# Fitting a nanobody to a carrier domain

The surface covered by this nanobody spanned short helical stretches and neighbouring loops of a carrier domain-containing protein from Actinomycetes. It offered nonpolar side chains and exposed backbone, bordered by several aspartates and an arginine. All structures and outcomes here, including every judgement about binding, came from computation rather than experiment.

Target sequence: MSAPVASAAAVTVADRVRVALRLQFGALVDPVGADDLLSDALGDRYDSLAALECVCRIESTFGIEVDFVEHDIRHHFSTLRLIAEFVAERLEDLAVLGGATDS

Starting nanobody: QVQLVESGGGLVQAGGSLRLSCAASGFTVSDSAMYWYRQAPGKEREWVAAIKPRDGSTEYADSVKGRFTISRDNAKNTVYLQMNSLKPEDTAVYYCYVPLKRGYWGQGTQVTVSA

Predicted complex (target, then binder):
Amino acid sequence: MSAPVASAAAVTVADRVRVALRLQFGALVDPVGADDLLSDALGDRYDSLAALECVCRIESTFGIEVDFVEHDIRHHFSTLRLIAEFVAERLEDLAVLGGATDS
Amino acid sequence: QVQLVESGGGLVQAGGSLRLSCAASGFTVSDSAMYWYRQAPGKEREWVAAIKPRDGSTEYADSVKGRFTISRDNAKNTVYLQMNSLKPEDTAVYYCYVPLKRGYWGQGTQVTVSA
Repeated sequence: MSAPVASAAAVTVADRVRVALRLQFGALVDPVGADDLLSDALGDRYDSLAALECVCRIESTFGIEVDFVEHDIRHHFSTLRLIAEFVAERLEDLAVLGGATDS
Repeated sequence: QVQLVESGGGLVQAGGSLRLSCAASGFTVSDSAMYWYRQAPGKEREWVAAIKPRDGSTEYADSVKGRFTISRDNAKNTVYLQMNSLKPEDTAVYYCYVPLKRGYWGQGTQVTVSA
């Protein structure tokens, strides 16, 4: 059970995820709370194709690659919080494996 | 057959109050998220308030927190927006929205707040 971390980095990822989804869904994402199912909040606008587009947009936004063979994409992209946690884990993995050569 | 009909808009002085209603048919209001949005002339439609399905928890845009209250009456299948301490910048057409299928909007009700 991952605890929410009130670090500046964690808050920044969640904010950036919301901005990214707002590019896709406009103002319809504004009422969506972190733990709301996106399918409940957006209805048929959040179908399989929209979720895939969301993955691609997140990849571009954060400079990460999502492995589409993984069975958990439906889970990880079901809420704003889960997307942010998934992204944070991917960014941590990149920092550990490749060394932090940020510019 | 989903239908949303807003009512209760009008002209009101700054500092005044209005209560908007959104009568729903074709679905049960407690089974879906219900939202109020508003659109001022020349502006993007913006979210105002939300009420979540089942437990009825609420969320508000920062610009209206403490002044507006969303609620629902399940017996009447109706969602309300109580607007207090109205300001001229609250002037807009107010819409209710339900995210069933690809989404349904009501026709909107005009709220005009004079100085």

Residues are numbered sequentially along each chain, not by an antibody convention.

In the starting model, the binder's framework residue Y37 lay against target A27 and L28 and hydrogen-bonded to the A27 backbone. Binder Y97 and W105 also met L28, while Y35 touched target P31 and W47 covered D30 and P31. From CDR2, K52 and R54 formed salt bridges with target D36 and D40, respectively. From CDR3, P99 rested against target A41 and L42, and the backbones of K101 and R102 hydrogen-bonded to target D44 and R45.

Each candidate was made by changing the best design so far, called the parent, and was compared with it. The first parent was the starting nanobody.

## 1. Y35I

Y35I, in CDR1, was predicted to destabilize the complex. The isoleucine still touched target P31, as the tyrosine had, so the contacts alone did not explain the loss. A flat aromatic ring often stacks well against proline, and a shorter, branched side chain may have been a poorer match.

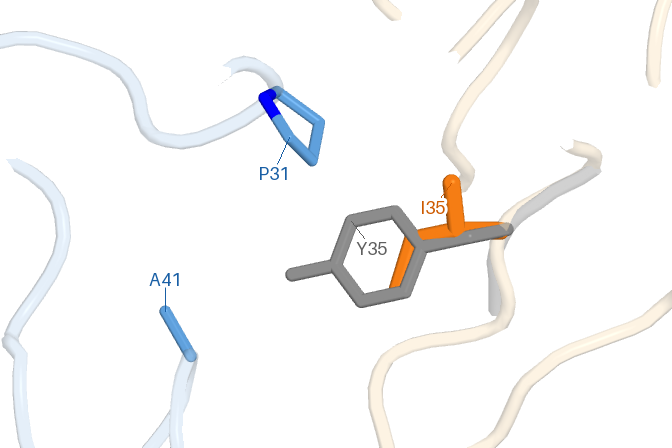
Y35I near target P31 and A41, with the old side chain in gray, the new one in orange and target residues in blue. The close-ups each come from a single predicted structure, whose polar contacts are dashed; the text counts only contacts that most of the models share.

## 2. Y97M

The CDR3 change Y97M was predicted to destabilize the complex greatly. The parent's tyrosine lay against target L28, whereas the methionine candidate could not be placed reliably on the target. Methionine is also hydrophobic, which suggested that the ring's breadth or rigidity mattered.

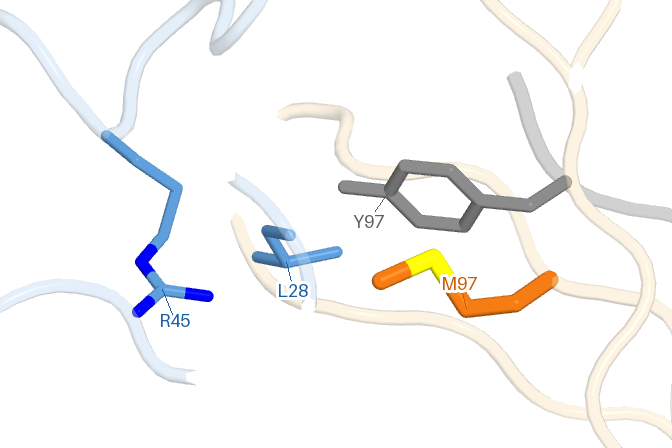
Y97M, shown with target L28 and R45.

## 3. R102H

With R102H, also in CDR3, the prediction was a strongly destabilized complex. Binder R102 had hydrogen-bonded through its backbone to target R45, while bringing two positive charges close together. Histidine is mostly neutral and should have eased that repulsion, yet the binding arrangement became uncertain. Removing the charge was evidently not sufficient.

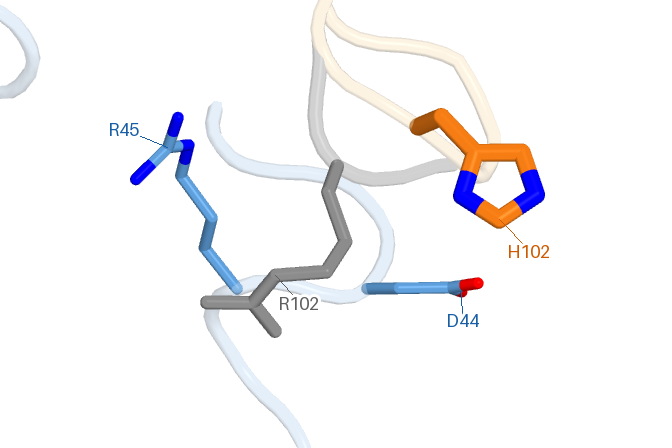
R102H laid onto the parent's pose, beside target D44 and R45.

## 4. Y35W

Y35W was expected to destabilize the complex severely. Tyrosine's contact with target P31 gave way to a model too uncertain to assign contacts. Tryptophan retained aromatic character, but its double ring may have been too bulky for this position.

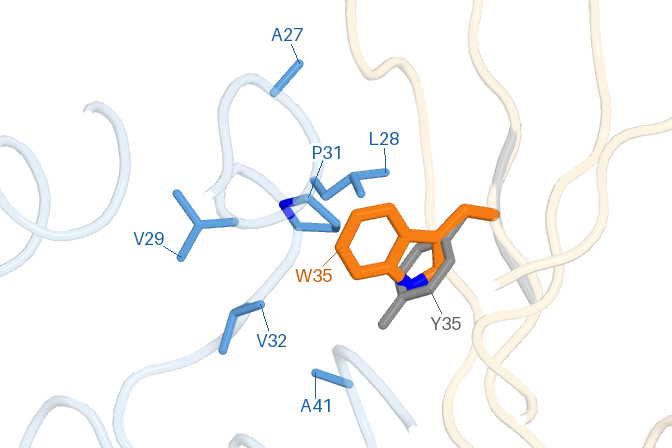
Y35W laid onto the parent's pose, among target residues including L28, P31, V32 and A41.

## 5. Y35M

A large predicted destabilization followed Y35M. No dependable placement emerged to show whether methionine could take over the contact with target P31. Since branched, larger aromatic and flexible side chains had all fared worse, the site appeared to prefer tyrosine's particular shape.

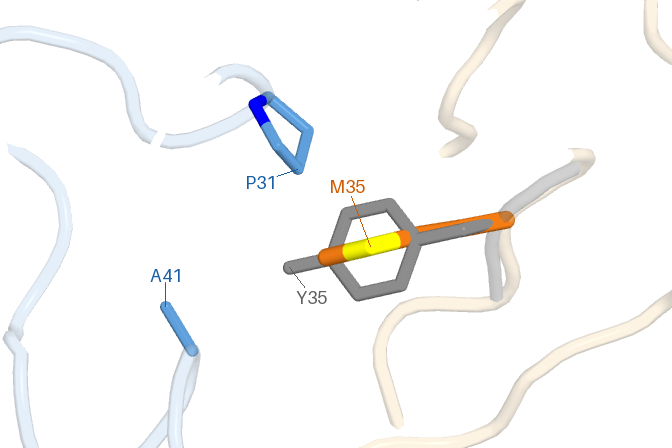
Y35M laid onto the parent's pose, near target P31 and A41.

## 6. K101R/R102P

Together, the CDR3 changes K101R/R102P were predicted to destabilize the complex. The parent's backbone here bonded to target D44 and R45, but the candidate's position was unresolved. Proline lacks an amide hydrogen and restricts the backbone, so it could have disturbed this pairing, although the effects of the two changes could not be separated.

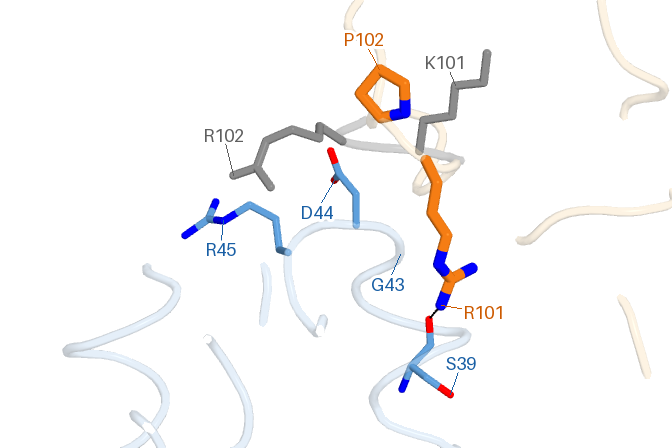
K101R/R102P, shown with target S39, G43, D44 and R45.

## 7. P99V

P99V sharply destabilized the complex in the prediction. The binder's proline had nestled against target A41 and L42, and valine yielded no trustworthy arrangement. The two are similar in size and both nonpolar, so proline may have contributed by holding CDR3 in a suitable shape.

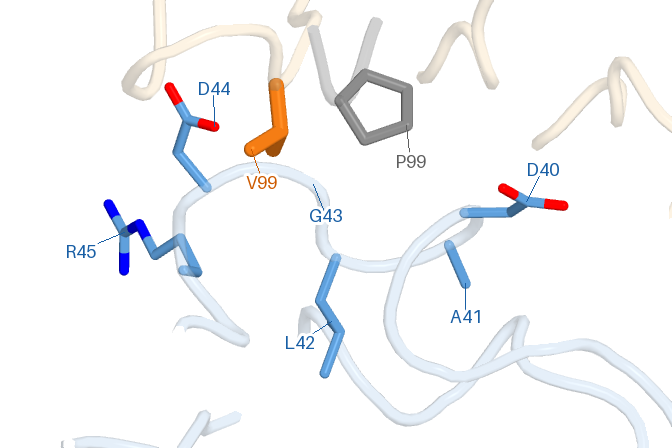
P99V beside the target stretch from D40 to R45.

## 8. K52H

In CDR2, K52H was predicted to be highly destabilizing. Lysine had lain against target D36 and formed a salt bridge with it, while the histidine candidate had no clear position on the target. Shorter and usually uncharged, histidine was probably unable to replace that ion pair.

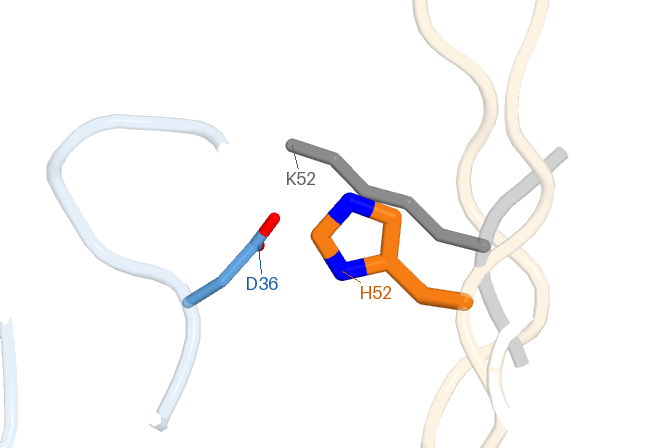
K52H, shown with target D36.

## 9. R102Y

For R102Y, the computed result was a major destabilization of the complex. The backbone bond to target R45 could no longer be established, because the whole arrangement was in doubt. As with histidine, a neutral ring brought no benefit, hinting that rings fitted this part of CDR3 poorly.

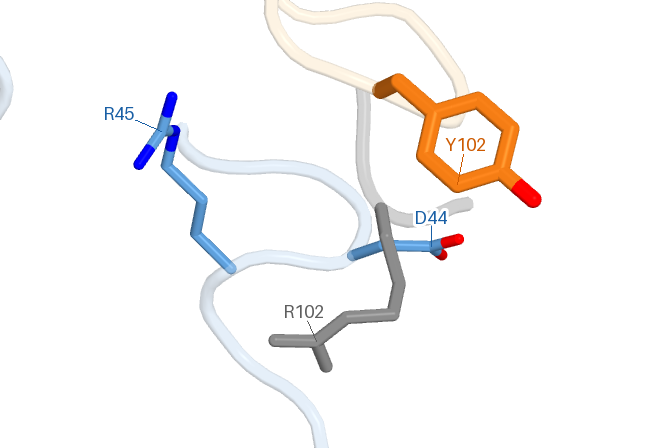
R102Y next to target D44 and R45.

## 10. K52Y/R102H

K52Y/R102H was predicted to destabilize the complex heavily. The parent's salt bridge to target D36 and backbone bond to R45 had no reliable counterparts in this uncertain model. Tyrosine cannot supply lysine's charge, but R102H had been very unfavorable alone, so the cost of K52Y remained unknown.

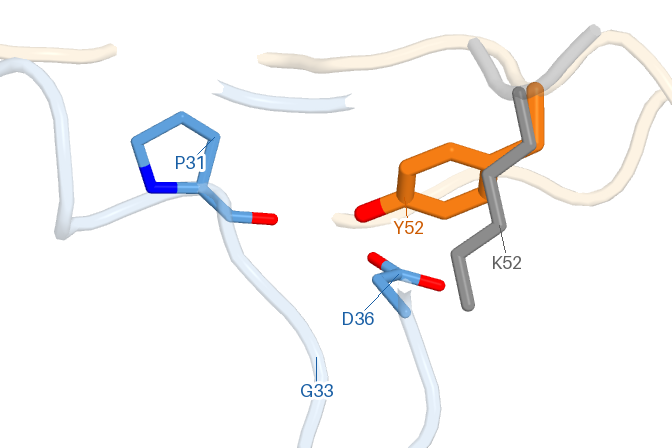
K52Y laid onto the parent's pose, near target P31, G33 and D36.

## 11. A33F/R102E

A33F/R102E, spanning CDR1 and CDR3, was predicted to stabilize the complex greatly, and this candidate became the parent. Binder A33 had made no consistent contact, whereas phenylalanine spread across target D36, D40 and A41. Glutamate at 102 kept the backbone bond to target R45 without placing a like charge beside it. Binder Y35 also gained a hydrogen bond to the target's A41 backbone.

Better surface coverage and relief of repulsion were both plausible contributors, but this candidate could not apportion the credit.

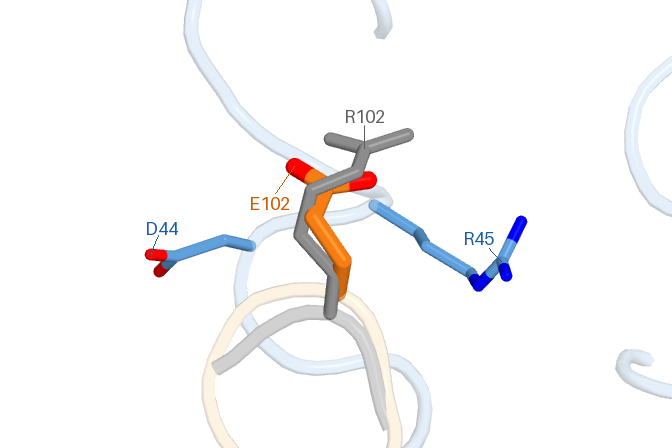
R102E, shown with target D44 and R45.

## 12. D55T

D55T, in CDR2 of the new parent, was predicted to destabilize the complex. Neither aspartate nor threonine made lasting contact with the target, so the contacts offered no explanation. An indirect effect on the loop's shape was possible.

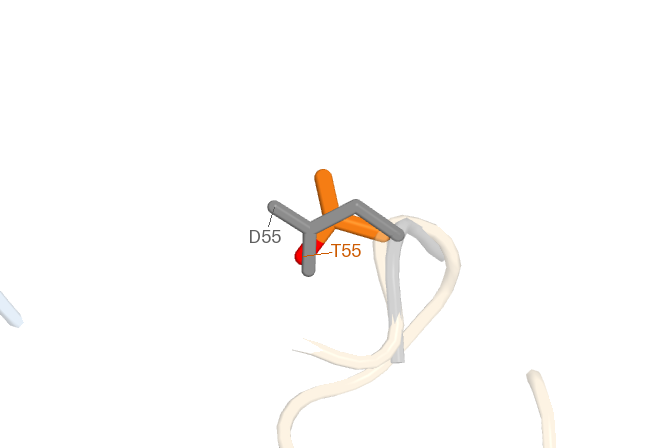
D55T, with no target residue close enough to be drawn.

## 13. A50F

Modelling A50F, another CDR2 change, indicated a severely destabilized complex. Alanine had only grazed target P31, and with phenylalanine the nanobody could not be positioned with confidence. That light touch may have marked a tight space with no room for a ring.

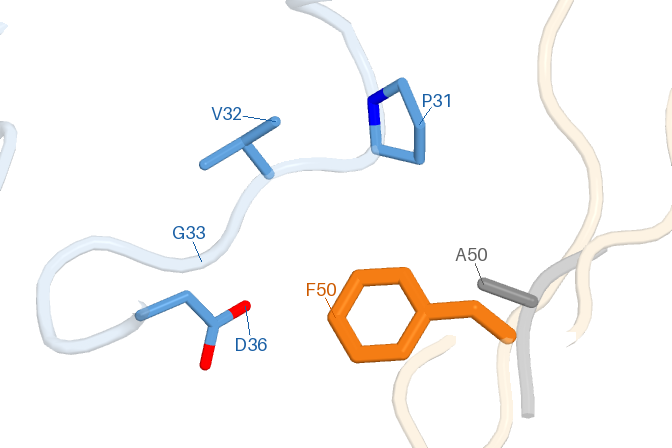
A50F near target P31, V32, G33 and D36.

## 14. K52R

K52R was predicted to stabilize the complex and was carried forward, joining A33F/R102E in the parent. Arginine preserved lysine's salt bridge with target D36, while binder Y37 lost a contact it had made with target P31 in the previous parent. The contacts therefore did not account for the gain, although arginine's flat guanidinium group may have paired better with the carboxylate. A preference for a long cation also fitted the earlier histidine and tyrosine results.

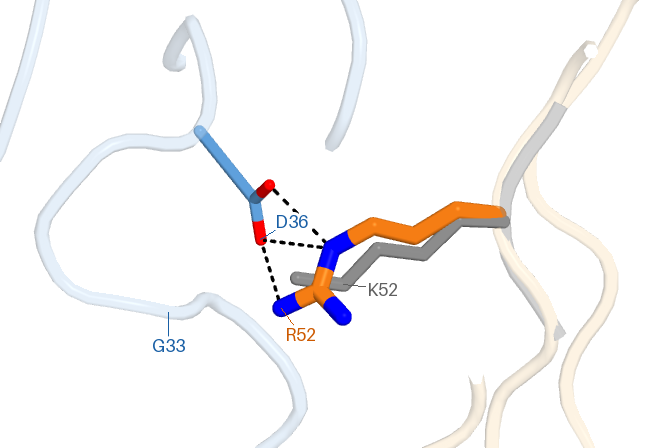
K52R beside target G33 and D36.

## 15. Y35W

Made in this parent, Y35W was again predicted to destabilize the complex strongly. Tryptophan touched target P31, V32 and A41, but tyrosine's hydrogen bond to the A41 backbone disappeared. Binder E102 also came close to the like charge of target D44. Wider contact apparently did not make up for these costs, consistent with the earlier preference for tyrosine.

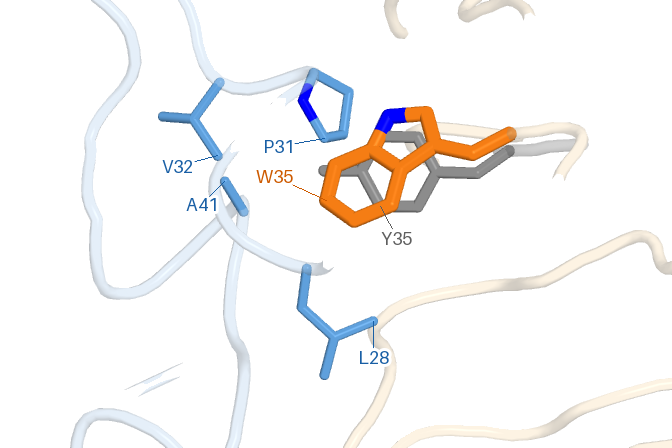
Y35W among target L28, P31, V32 and A41.

## 16. F33A/E102Y

The pair F33A/E102Y produced a large predicted destabilization. It removed the ring that covered target D36, D40 and A41 and put tyrosine at the position bonded to R45, leaving the binding geometry undetermined. Either change could have been responsible, since tyrosine at 102 had already fared poorly with alanine at 33.

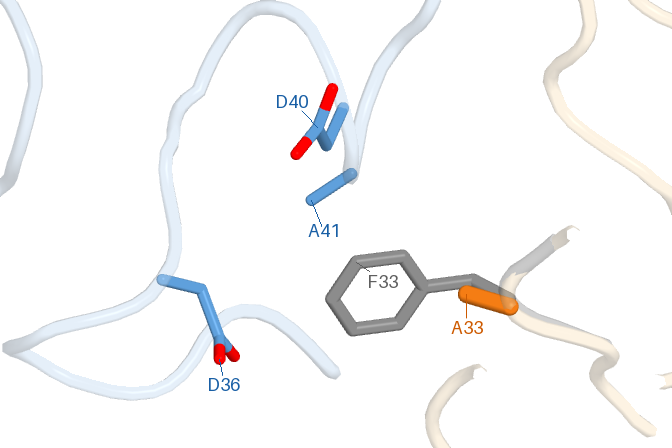
F33A laid onto the parent's pose, facing target D36, D40 and A41.

## 17. F33L

F33L alone was predicted to destabilize the complex greatly. Phenylalanine's contacts with target D36, D40 and A41 were replaced by an arrangement too doubtful to interpret. This isolated position 33 and showed that the parent depended on it. Leucine is hydrophobic too, so the broad, flat ring was probably what suited this surface.

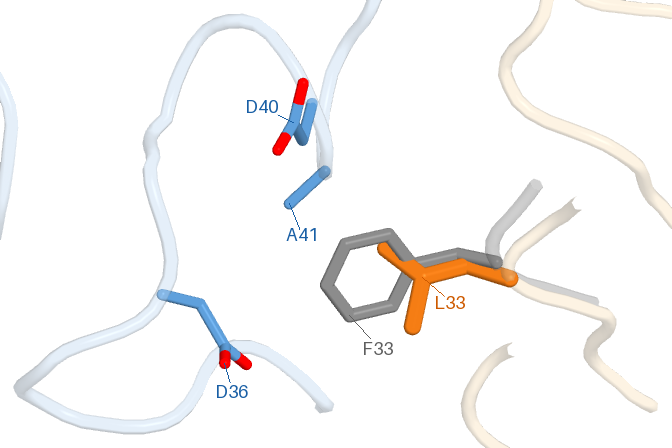
F33L, shown with target D36, D40 and A41.

## 18. E102Q

E102Q was predicted to leave the stability of the complex essentially unchanged, and the parent kept glutamate. Glutamine retained the backbone bond to target R45, touched D44 and added a hydrogen bond to the D44 backbone. A negative charge thus appeared unnecessary here. What these two residues shared was a flexible, polar side chain without a positive charge.

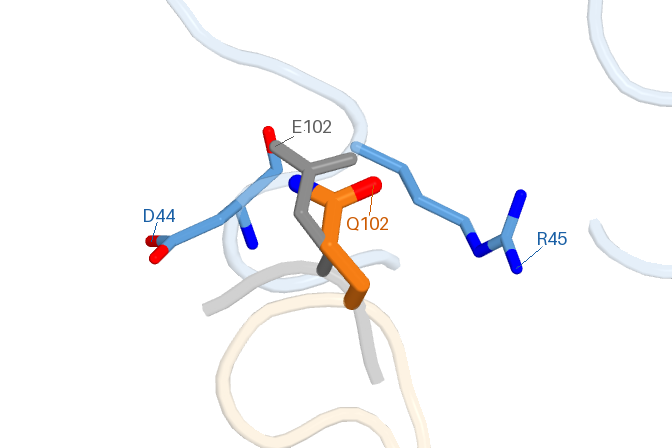
E102Q next to target D44 and R45.

## 19. F33R/E102R

With F33R/E102R, the complex was predicted to be destabilized by a wide margin. Arginine at 33 touched target D36 and A41 and formed a salt bridge with D36, but lost phenylalanine's contact with D40. Arginine at 102 kept the backbone bond and lay against target R45, bringing like charges together again. The new salt bridge did not rescue the pair, and neither change could be blamed alone.

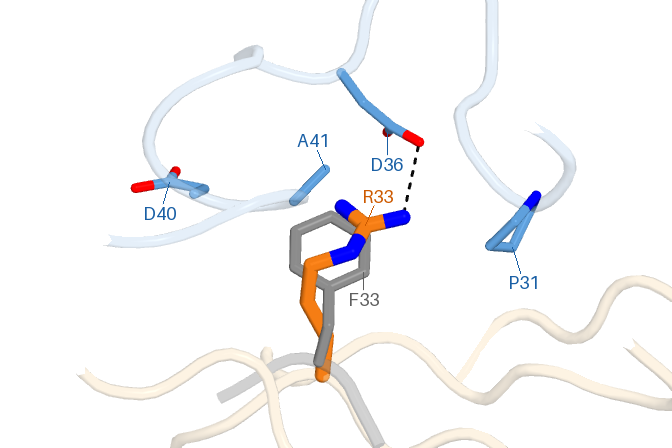
F33R near target P31, D36, D40 and A41.

## What this target wants from a binder

The best design was candidate 14, carrying A33F/K52R/R102E. Its modelled interface was confident, and it was predicted to form a far more stable complex than the starting nanobody.

Final nanobody: QVQLVESGGGLVQAGGSLRLSCAASGFTVSDSFMYWYRQAPGKEREWVAAIRPRDGSTEYADSVKGRFTISRDNAKNTVYLQMNSLKPEDTAVYYCYVPLKEGYWGQGTQVTVSA

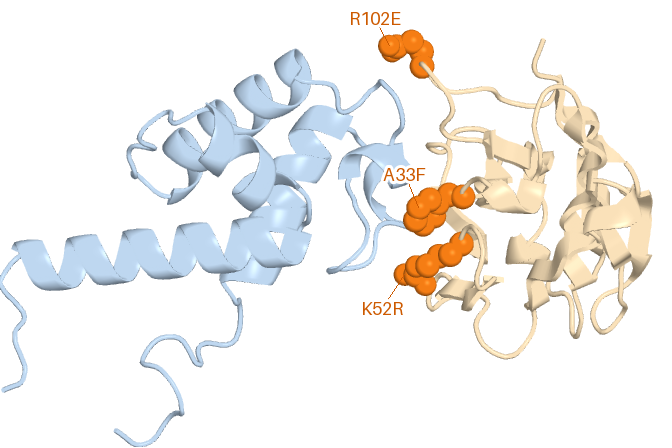
The final complex, with the target in pale blue, the binder in pale orange and side chains that differ from the start as orange spheres.

The predictions favored aromatic side chains matched to their sites: binder F33 across target D36, D40 and A41, Y35 against P31 with a hydrogen bond to the A41 backbone, and Y97 against L28. Binder Y37, W47 and W105 completed the cover over target A27, L28, D30 and P31, though they were never varied.

Opposite target D36, the predictions favored a long, positively charged side chain at binder position 52, with arginine ahead of lysine. In CDR3, they favored P99 against target A41 and L42, backbone bonds from positions 101 and 102 to target D44 and R45, and glutamate or glutamine at 102.

They argued against giving up the rings at 33, 35 and 97, adding bulk at 35 or 50, putting histidine at 52 or a ring at 102, and making the changes P99V or D55T. A positive charge beside target R45 also looked best avoided, although that inference rested on paired changes.